# Mutations at the interface of a minibinder and a YbjN domain

A loop glycine, which has no side chain to cover its backbone, is the most distinctive residue of this site on a YbjN domain-containing protein from Actinomycetota. The binder has 74 residues. All structures and binding effects described here come from computation, and none from measurement.

Target sequence: MLHGSQISLLYLCATTSSGGIYMNESFTVEEIAELIRDEGYKALVTIDEDEDAFISSASDGAEWDVVMHGLSPFFGSISFRYLLFSETDPIEECNKFNNDYRFLKLYRVVDEEAVKGKFYVRAEMDCDFAGGVSKLLVSATIRRWIALLPIAEDAIYGKLSSGLESENQ

Starting binder: MKITIVIDRRGSVGRRVFVLDEDGLDLPMAYMVPPDDPDLGGLSDDELVDEALERVREQFDPDAEVVEKIVEDV

A model of the two together, with the target as the first chain:
Amino acid sequence: MLHGSQISLLYLCATTSSGGIYMNESFTVEEIAELIRDEGYKALVTIDEDEDAFISSASDGAEWDVVMHGLSPFFGSISFRYLLFSETDPIEECNKFNNDYRFLKLYRVVDEEAVKGKFYVRAEMDCDFAGGVSKLLVSATIRRWIALLPIAEDAIYGKLSSGLESENQ
Amino acid sequence: MKITIVIDRRGSVGRRVFVLDEDGLDLPMAYMVPPDDPDLGGLSDDELVDEALERVREQFDPDAEVVEKIVEDV
């Protein structure tokens, strides 16, 4: 009994002293969905007939996607995406946000079918797993996306609200 | 499930409709309704709540019931 306990303590010291971090060059869609759920958000997995996969999630009133990239079932990168609208050309607002904030980017989408007096804006953040990443990095990326998304939304939608407030003052 | 349906008014951009579960967590179902949307743009807020409930019943829980409606200007 004492020998068993002594061996267990040595193993614990060895494992903690090694400081090993498990690195992943790919993830399945369910692994990413579970990391989203671990952060406290719902995640709905969709796998289409071509085995392409994406996750639908939502936070603070925005429904956003995580698109899996690569060859199923072990994907090498992901994109977080959210689509916004603007009644006016949003290019300056996108550029200002991109100048003020790192990681998440806003850009005006060029889409001729969507041009009926409206402009589409995409919020996007990408994570590449090439070379190996930890689950902790992916979890931190999820948190960063969720934290930045309302700010990005305000850059596009808050401008219209501010304009209305100015008219009333 | 018991849900809250929220409509955020976004000025001239439109109305954003989203849904919270009993724990206050967003269901992954939200959409923007511009004023000129051919199907939804002319609906009242109460009609949009009915549409959202129908979508929740189709996608998540056929027994879902609305226990709160929130309309906010943003």

That glycine, target Gly61, meets binder Arg16, Phe18 and Asp26. Binder Arg10 and Arg16 form salt bridges with target Glu153, while binder Asp21 and Asp36 pair with target Lys42 and Lys118, respectively. Binder Val13 and Met32 lie against target Phe85 and Tyr157. Each round mutates the parent sequence, meaning the best binder so far, and is compared with it.

## Round 1: Arg10Tyr, Arg16Tyr, Asp26Leu

If Arg10Tyr, Arg16Tyr and Asp26Leu are applied, predicted binding falls steeply. The variant cannot be placed reliably on the target. Tyrosines cannot replace the salt bridges to target Glu153, and a leucine side chain cannot hydrogen-bond to the backbone of target Asp60 and Gly61, so each mutation may contribute.

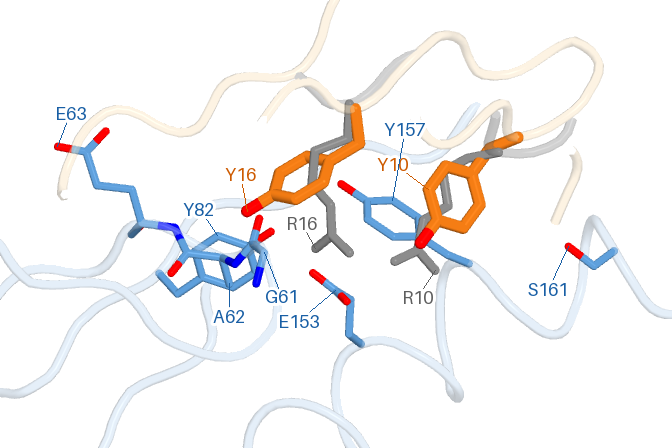
Arg10Tyr and Arg16Tyr on the parent pose, with old side chains gray, new ones orange, and target residues including Gly61, Glu153 and Tyr157 blue. The close-ups each come from a single predicted structure, whose polar contacts are dashed; only those that persist from model to model count as bonds in the text.

## Round 2: Phe18His, Met29Tyr

The pair Phe18His and Met29Tyr roughly matches the parent sequence in predicted binding and is not kept. Histidine rests on target Gly61 as phenylalanine does, and binder position 29 still only grazes target Glu63. Binder Arg16 gains a hydrogen bond to target Tyr82, perhaps offset by binder Pro34 leaving target Phe85.

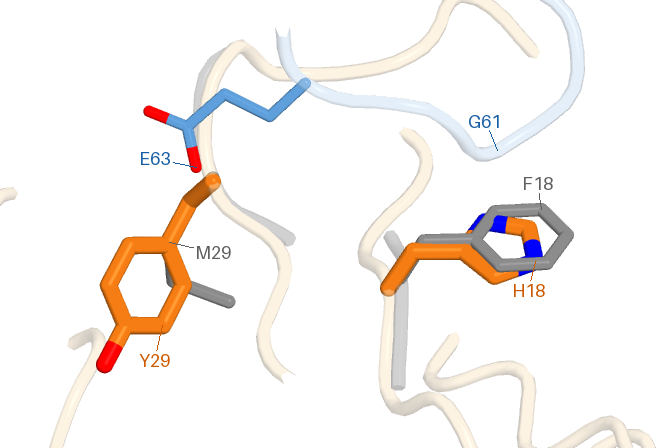
Phe18His and Met29Tyr with target Gly61 and Glu63.

## Round 3: Arg16Lys, Asp26Glu, Glu51Asp

The modelled affinity of the Arg16Lys, Asp26Glu, Glu51Asp variant comes out behind. Binder Lys16 keeps the salt bridge to target Glu153 but loses the hydrogen bond to the target's Gly61 backbone, suggesting that charge alone does not replace arginine. Binder Arg10 also loses its salt bridge, and binder Ala30 its backbone hydrogen bond to target Glu63. Among a few gains, binder Glu26 adds packing against target Asp60. Position 51 makes no lasting contact.

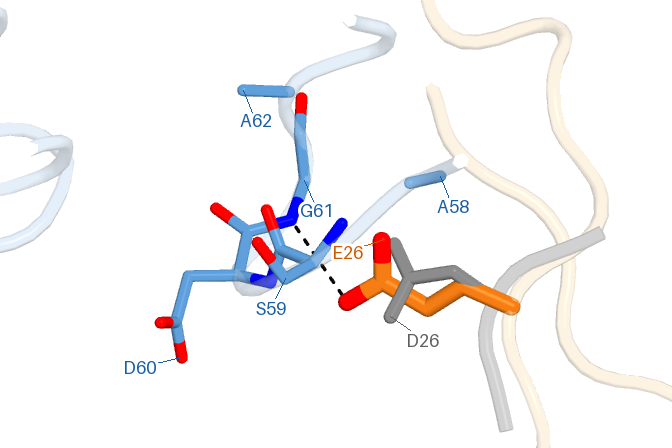
Asp26Glu with target Ala58 through Ala62.

## Round 4: Leu20Lys, Asp26Glu

With Leu20Lys and Asp26Glu applied, predicted binding rises sharply, and this variant becomes the parent sequence. Glutamate, one methylene longer than aspartate, keeps the hydrogen bonds to the target's Asp60 and Gly61 backbone and adds packing against that aspartate. Binder Leu25 now meets target Lys42, although binder Asp36 approaches the like-charged target Glu87. A closer fit at position 26 is a plausible cause, since position 20 has no lasting target contact, but neither mutation is tested alone.

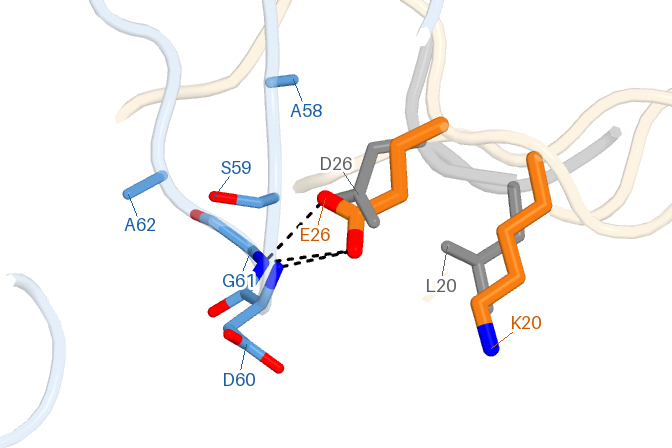
Asp26Glu and Leu20Lys with target Ala58 through Ala62.

## Round 5: Arg16Leu, Ala30Glu, Val74Ala

The set Arg16Leu, Ala30Glu and Val74Ala is predicted to underperform the parent sequence by a wide margin. No dependable complex emerges. Leucine lacks arginine's polar links to target Gly61 and Glu153, and the new glutamate could repel target Glu63. Binder Val74 has no stable contact to lose at this stage.

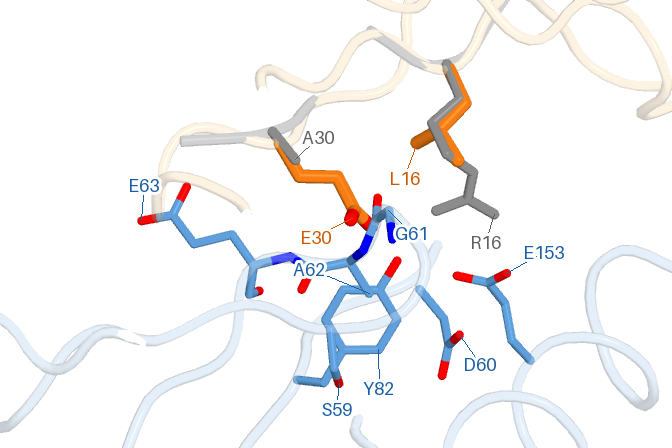
Arg16Leu and Ala30Glu on the parent pose, with target Gly61, Glu63 and Glu153.

## Round 6: Val13Thr, Glu26Gln

The computed affinity of the Val13Thr, Glu26Gln variant trails that of the parent sequence. Threonine, similar to valine in shape but polar, keeps contact with target Tyr157 and loses target Phe85. Glutamine retains the hydrogen bonds to the target backbone and adds one to Ala62, while its packing shifts from target Asp60 to Gly61. The lost nonpolar contact or the lost charge could be responsible.

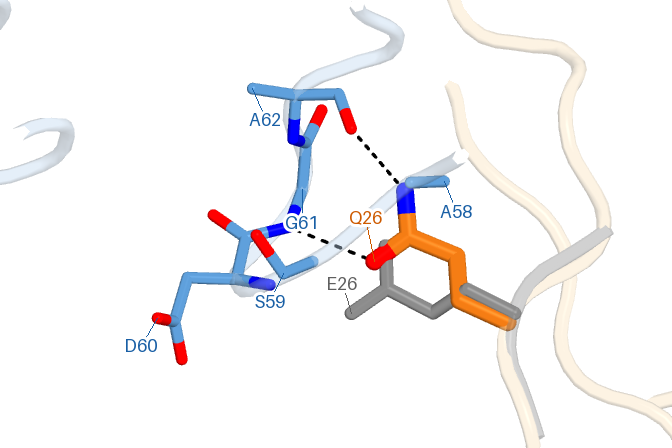
Glu26Gln with target Ala58 through Ala62.

## Round 7: Arg16Leu, Met29Leu

If Arg16Leu and Met29Leu are introduced, binding is expected to drop severely. The binder's placement becomes uncertain. Because binder Met29 only brushes target Glu63, the likelier cause is removal of the arginine that links target Gly61 and Glu153.

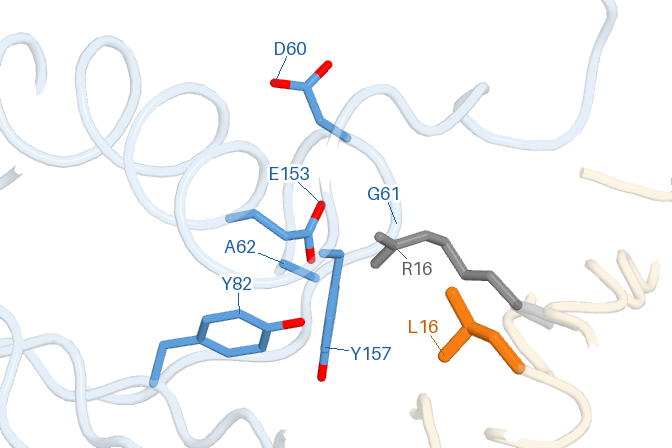
Arg16Leu with target Gly61, Tyr82, Glu153 and Tyr157.

## Round 8: Val13Glu, Ala30Arg

The pair Val13Glu and Ala30Arg falls far short of the parent sequence in predicted binding. Without a trustworthy bound structure, the reasons are tentative. Glutamate would put a charge against target Phe85 and Tyr157, and arginine may crowd the spot where the small alanine meets target Ala62 and Glu63.

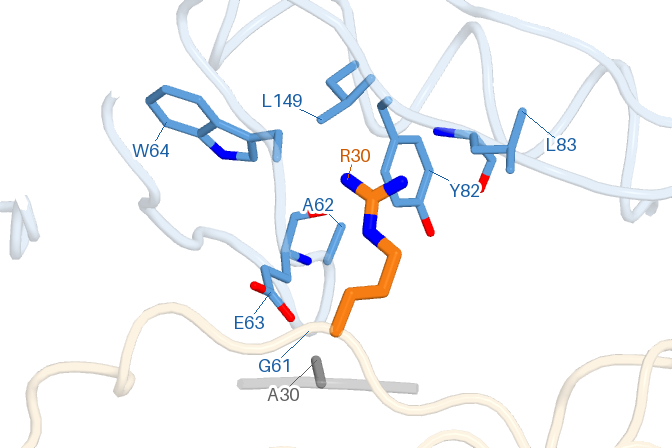
Ala30Arg on the parent pose, with target Ala62, Glu63, Trp64 and Tyr82.

## Round 9: Ser12Thr, Pro28Glu, Met29Leu

The predicted affinity of the Ser12Thr, Pro28Glu, Met29Leu variant comes out far behind. Its binding mode is unresolved. In the parent sequence, Pro28 sits against target Lys42, Ser56 and Ser57, and its ring may stiffen the binder loop as glutamate cannot. Threonine might also disturb the hydrogen bond from binder Ser12 to the target's Tyr157 backbone.

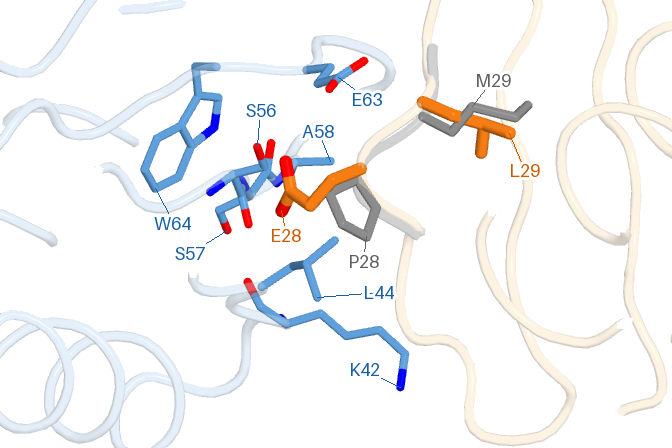
Pro28Glu and Met29Leu on the parent pose, with target Lys42, Ser56, Ser57 and Glu63.

## Round 10: Phe18Ala, Pro28Leu

When Phe18Ala and Pro28Leu are applied, computed binding weakens greatly. No clear docking geometry results. Alanine removes the ring covering target Gly61, and leucine gives up proline's compact shape beside target Ser56 and Ser57. Either loss may matter.

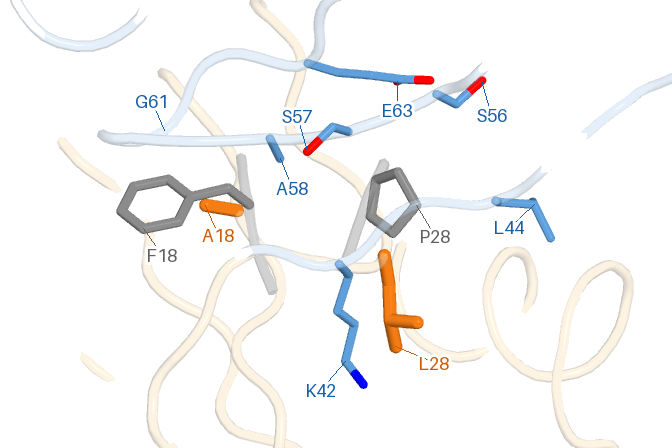
Pro28Leu and Phe18Ala on the parent pose, with target Ser56, Ser57 and Gly61.

## Round 11: Arg16His, Glu26Met, Met29His

The set Arg16His, Glu26Met and Met29His is modelled to perform far below the parent sequence. Its contacts cannot be assigned reliably. Histidine at position 16 is shorter than arginine and mostly neutral, and methionine accepts hydrogen bonds poorly, so both polar holds on the target's Gly61 loop probably suffer.

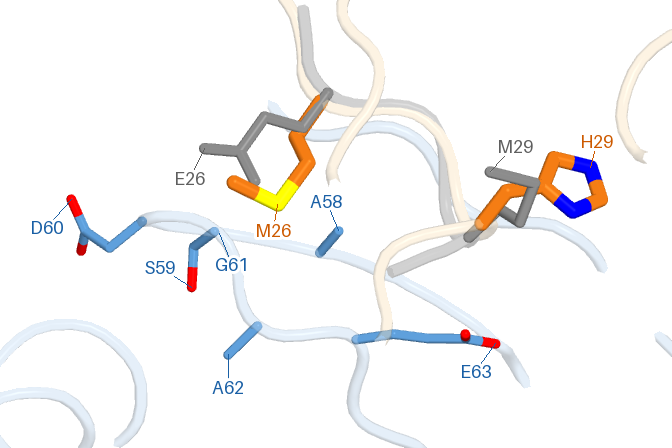
Glu26Met and Met29His on the parent pose, with target Ala58 through Glu63.

## Round 12: Arg16Pro, Leu25Tyr

The expected affinity of the Arg16Pro, Leu25Tyr variant lags far behind. No convincing complex is obtained. Proline removes the salt bridge to target Glu153 and may distort the binder's second strand, while tyrosine adds bulk where leucine touches target Lys42.

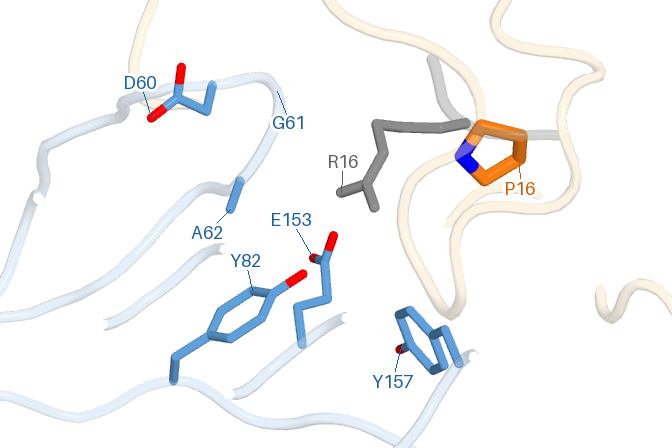
Arg16Pro on the parent pose, with target Gly61, Tyr82 and Glu153.

## Round 13: Phe18Tyr, Asp21Glu, Glu72Arg

If Phe18Tyr, Asp21Glu and Glu72Arg are applied, predicted binding goes up, and all three enter the parent sequence. Their own contacts do not explain the gain: the ring still covers target Gly61, the acid still pairs with target Lys42, and position 72 has no steady partner. The benefit may be indirect. Binder Arg10 now reaches target Leu160 and the target's Gly158 backbone, and binder Arg16 hydrogen-bonds to target Tyr82, although binder Pro28 leaves target Lys42.

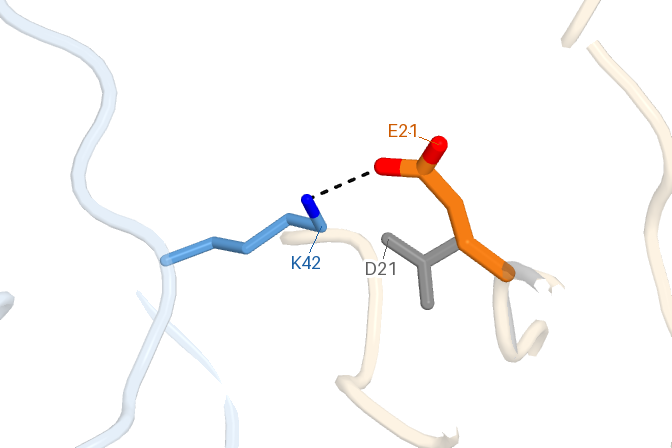
Asp21Glu with target Lys42.

## Round 14: Glu21His, Asp23Trp, Glu26Thr

The set Glu21His, Asp23Trp and Glu26Thr heavily underperforms the new parent sequence in computed binding. The bound arrangement is uncertain. Two acids near target Lys42 disappear, one of them its salt-bridge partner, and threonine may be unable to reach the target's Asp60 and Gly61 backbone.

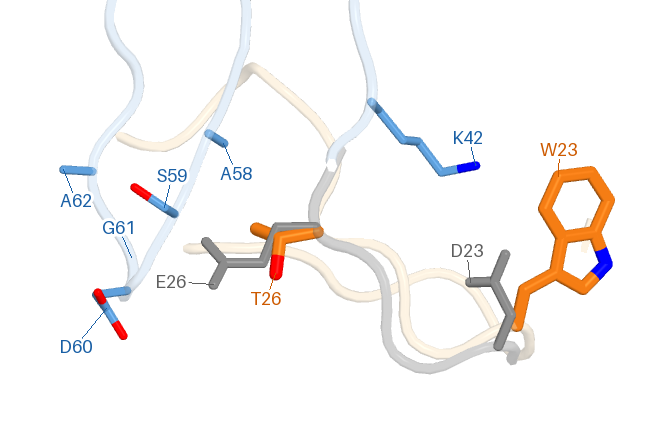
Glu26Thr and Asp23Trp on the parent pose, with target Lys42, Asp60 and Gly61.

## Round 15: Arg16Gln, Glu26Arg, Met32Gln

The modelled affinity of the Arg16Gln, Glu26Arg, Met32Gln variant comes out much lower. It finds no well-defined position on the target. Three regions plausibly suffer: target Glu153 loses a charged partner, the target's glycine loop faces a cation in place of an acid, and target Phe85 and Tyr157 lose a nonpolar neighbor.

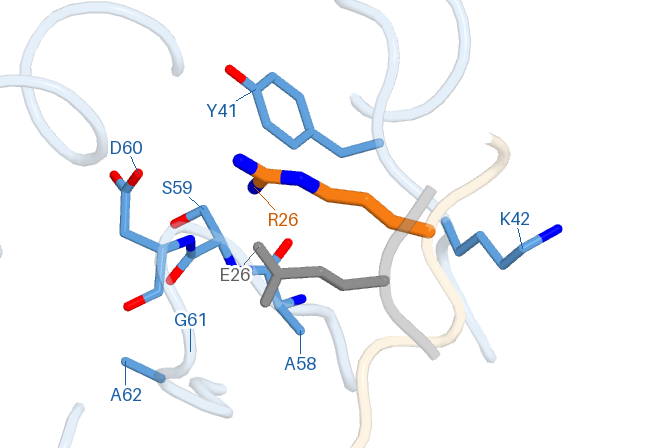
Glu26Arg on the parent pose, with target Lys42 and Ala58 through Ala62.

## Round 16: Arg10Lys, Val13Thr, Glu26Leu

With Arg10Lys, Val13Thr and Glu26Leu in place, predicted binding declines drastically. The modelled complex is unreliable. Lysine may not reproduce arginine's simultaneous bonds to target Glu153, Asp154 and Gly158. Threonine again brings polarity to target Phe85, and leucine offers the target loop no side-chain hydrogen bonds.

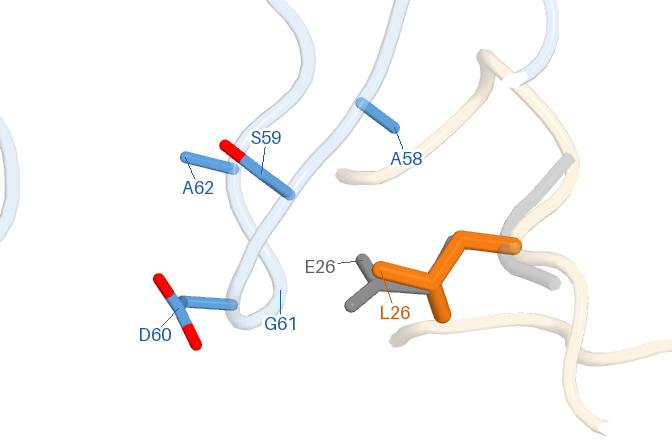
Glu26Leu on the parent pose, with target Ala58 through Ala62.

## Round 17: Asp23Leu, Glu26Arg, Phe60Leu

The set Asp23Leu, Glu26Arg and Phe60Leu stands far below the parent sequence in predicted binding. No credible placement is found. Binder Asp23 and Phe60 only skim target Lys42 and Leu44, respectively, so the charge reversal at position 26 is the main suspect, though an effect on the binder's fold is possible.

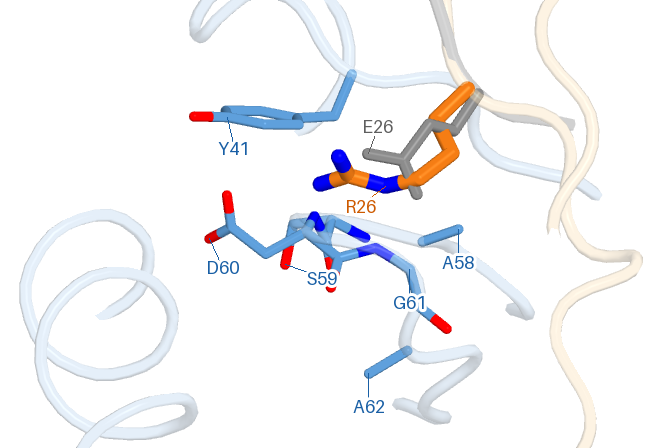
Glu26Arg on the parent pose, with target Tyr41 and Ala58 through Ala62.

## Round 18: Arg10Met, Tyr18Phe

The computed affinity of the Arg10Met, Tyr18Phe variant comes out behind. Methionine still lies against target Tyr157 but loses arginine's contacts with target Glu153, Asp154, Gly158 and Leu160. Binder Arg16 loses its hydrogen bonds to target Gly61 and Tyr82, and binder Val74 leaves target Leu160. The thinner polar network probably explains the decline, and either mutation may contribute.

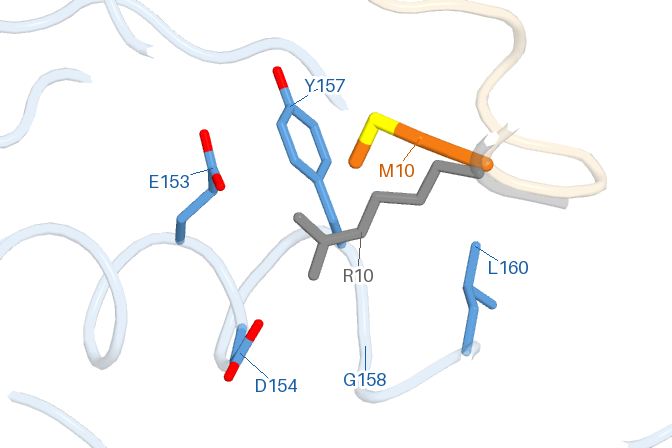
Arg10Met with target Glu153, Asp154, Tyr157, Gly158 and Leu160.

## The resulting binder

The best design overall comes from round 13 and carries Phe18Tyr, Leu20Lys, Asp21Glu, Asp26Glu and Glu72Arg. It is predicted to bind far better than the starting binder, through a confidently modelled interface.

Final binder: MKITIVIDRRGSVGRRVYVKEEDGLELPMAYMVPPDDPDLGGLSDDELVDEALERVREQFDPDAEVVEKIVRDV

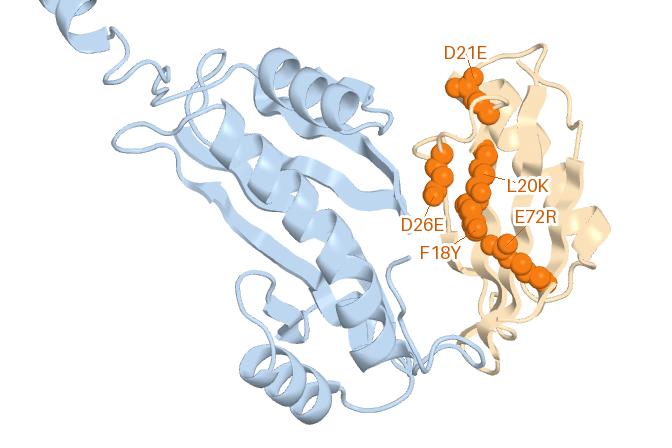
The final complex, with the target pale blue, the binder pale orange, and side chains that differ from the start as orange spheres.

## What the target wants from a binder

The predictions favor arginines at binder positions 10 and 16, where they combine salt bridges to target Glu153 with hydrogen bonds to the target backbone. At the target's Gly61 loop, they favor an acid at position 26, glutamate in the best design, and an aromatic ring at position 18. They also support an acid at position 21 facing target Lys42, nonpolar side chains at 13 and 32 against target Phe85 and Tyr157, proline at 28 and a small residue at 30.

Variants that replace either arginine, remove the acid at 26, make 13 or 32 polar, or give up the proline all have weaker predicted binding. Because every round combines mutations, these preferences remain inferences about individual positions.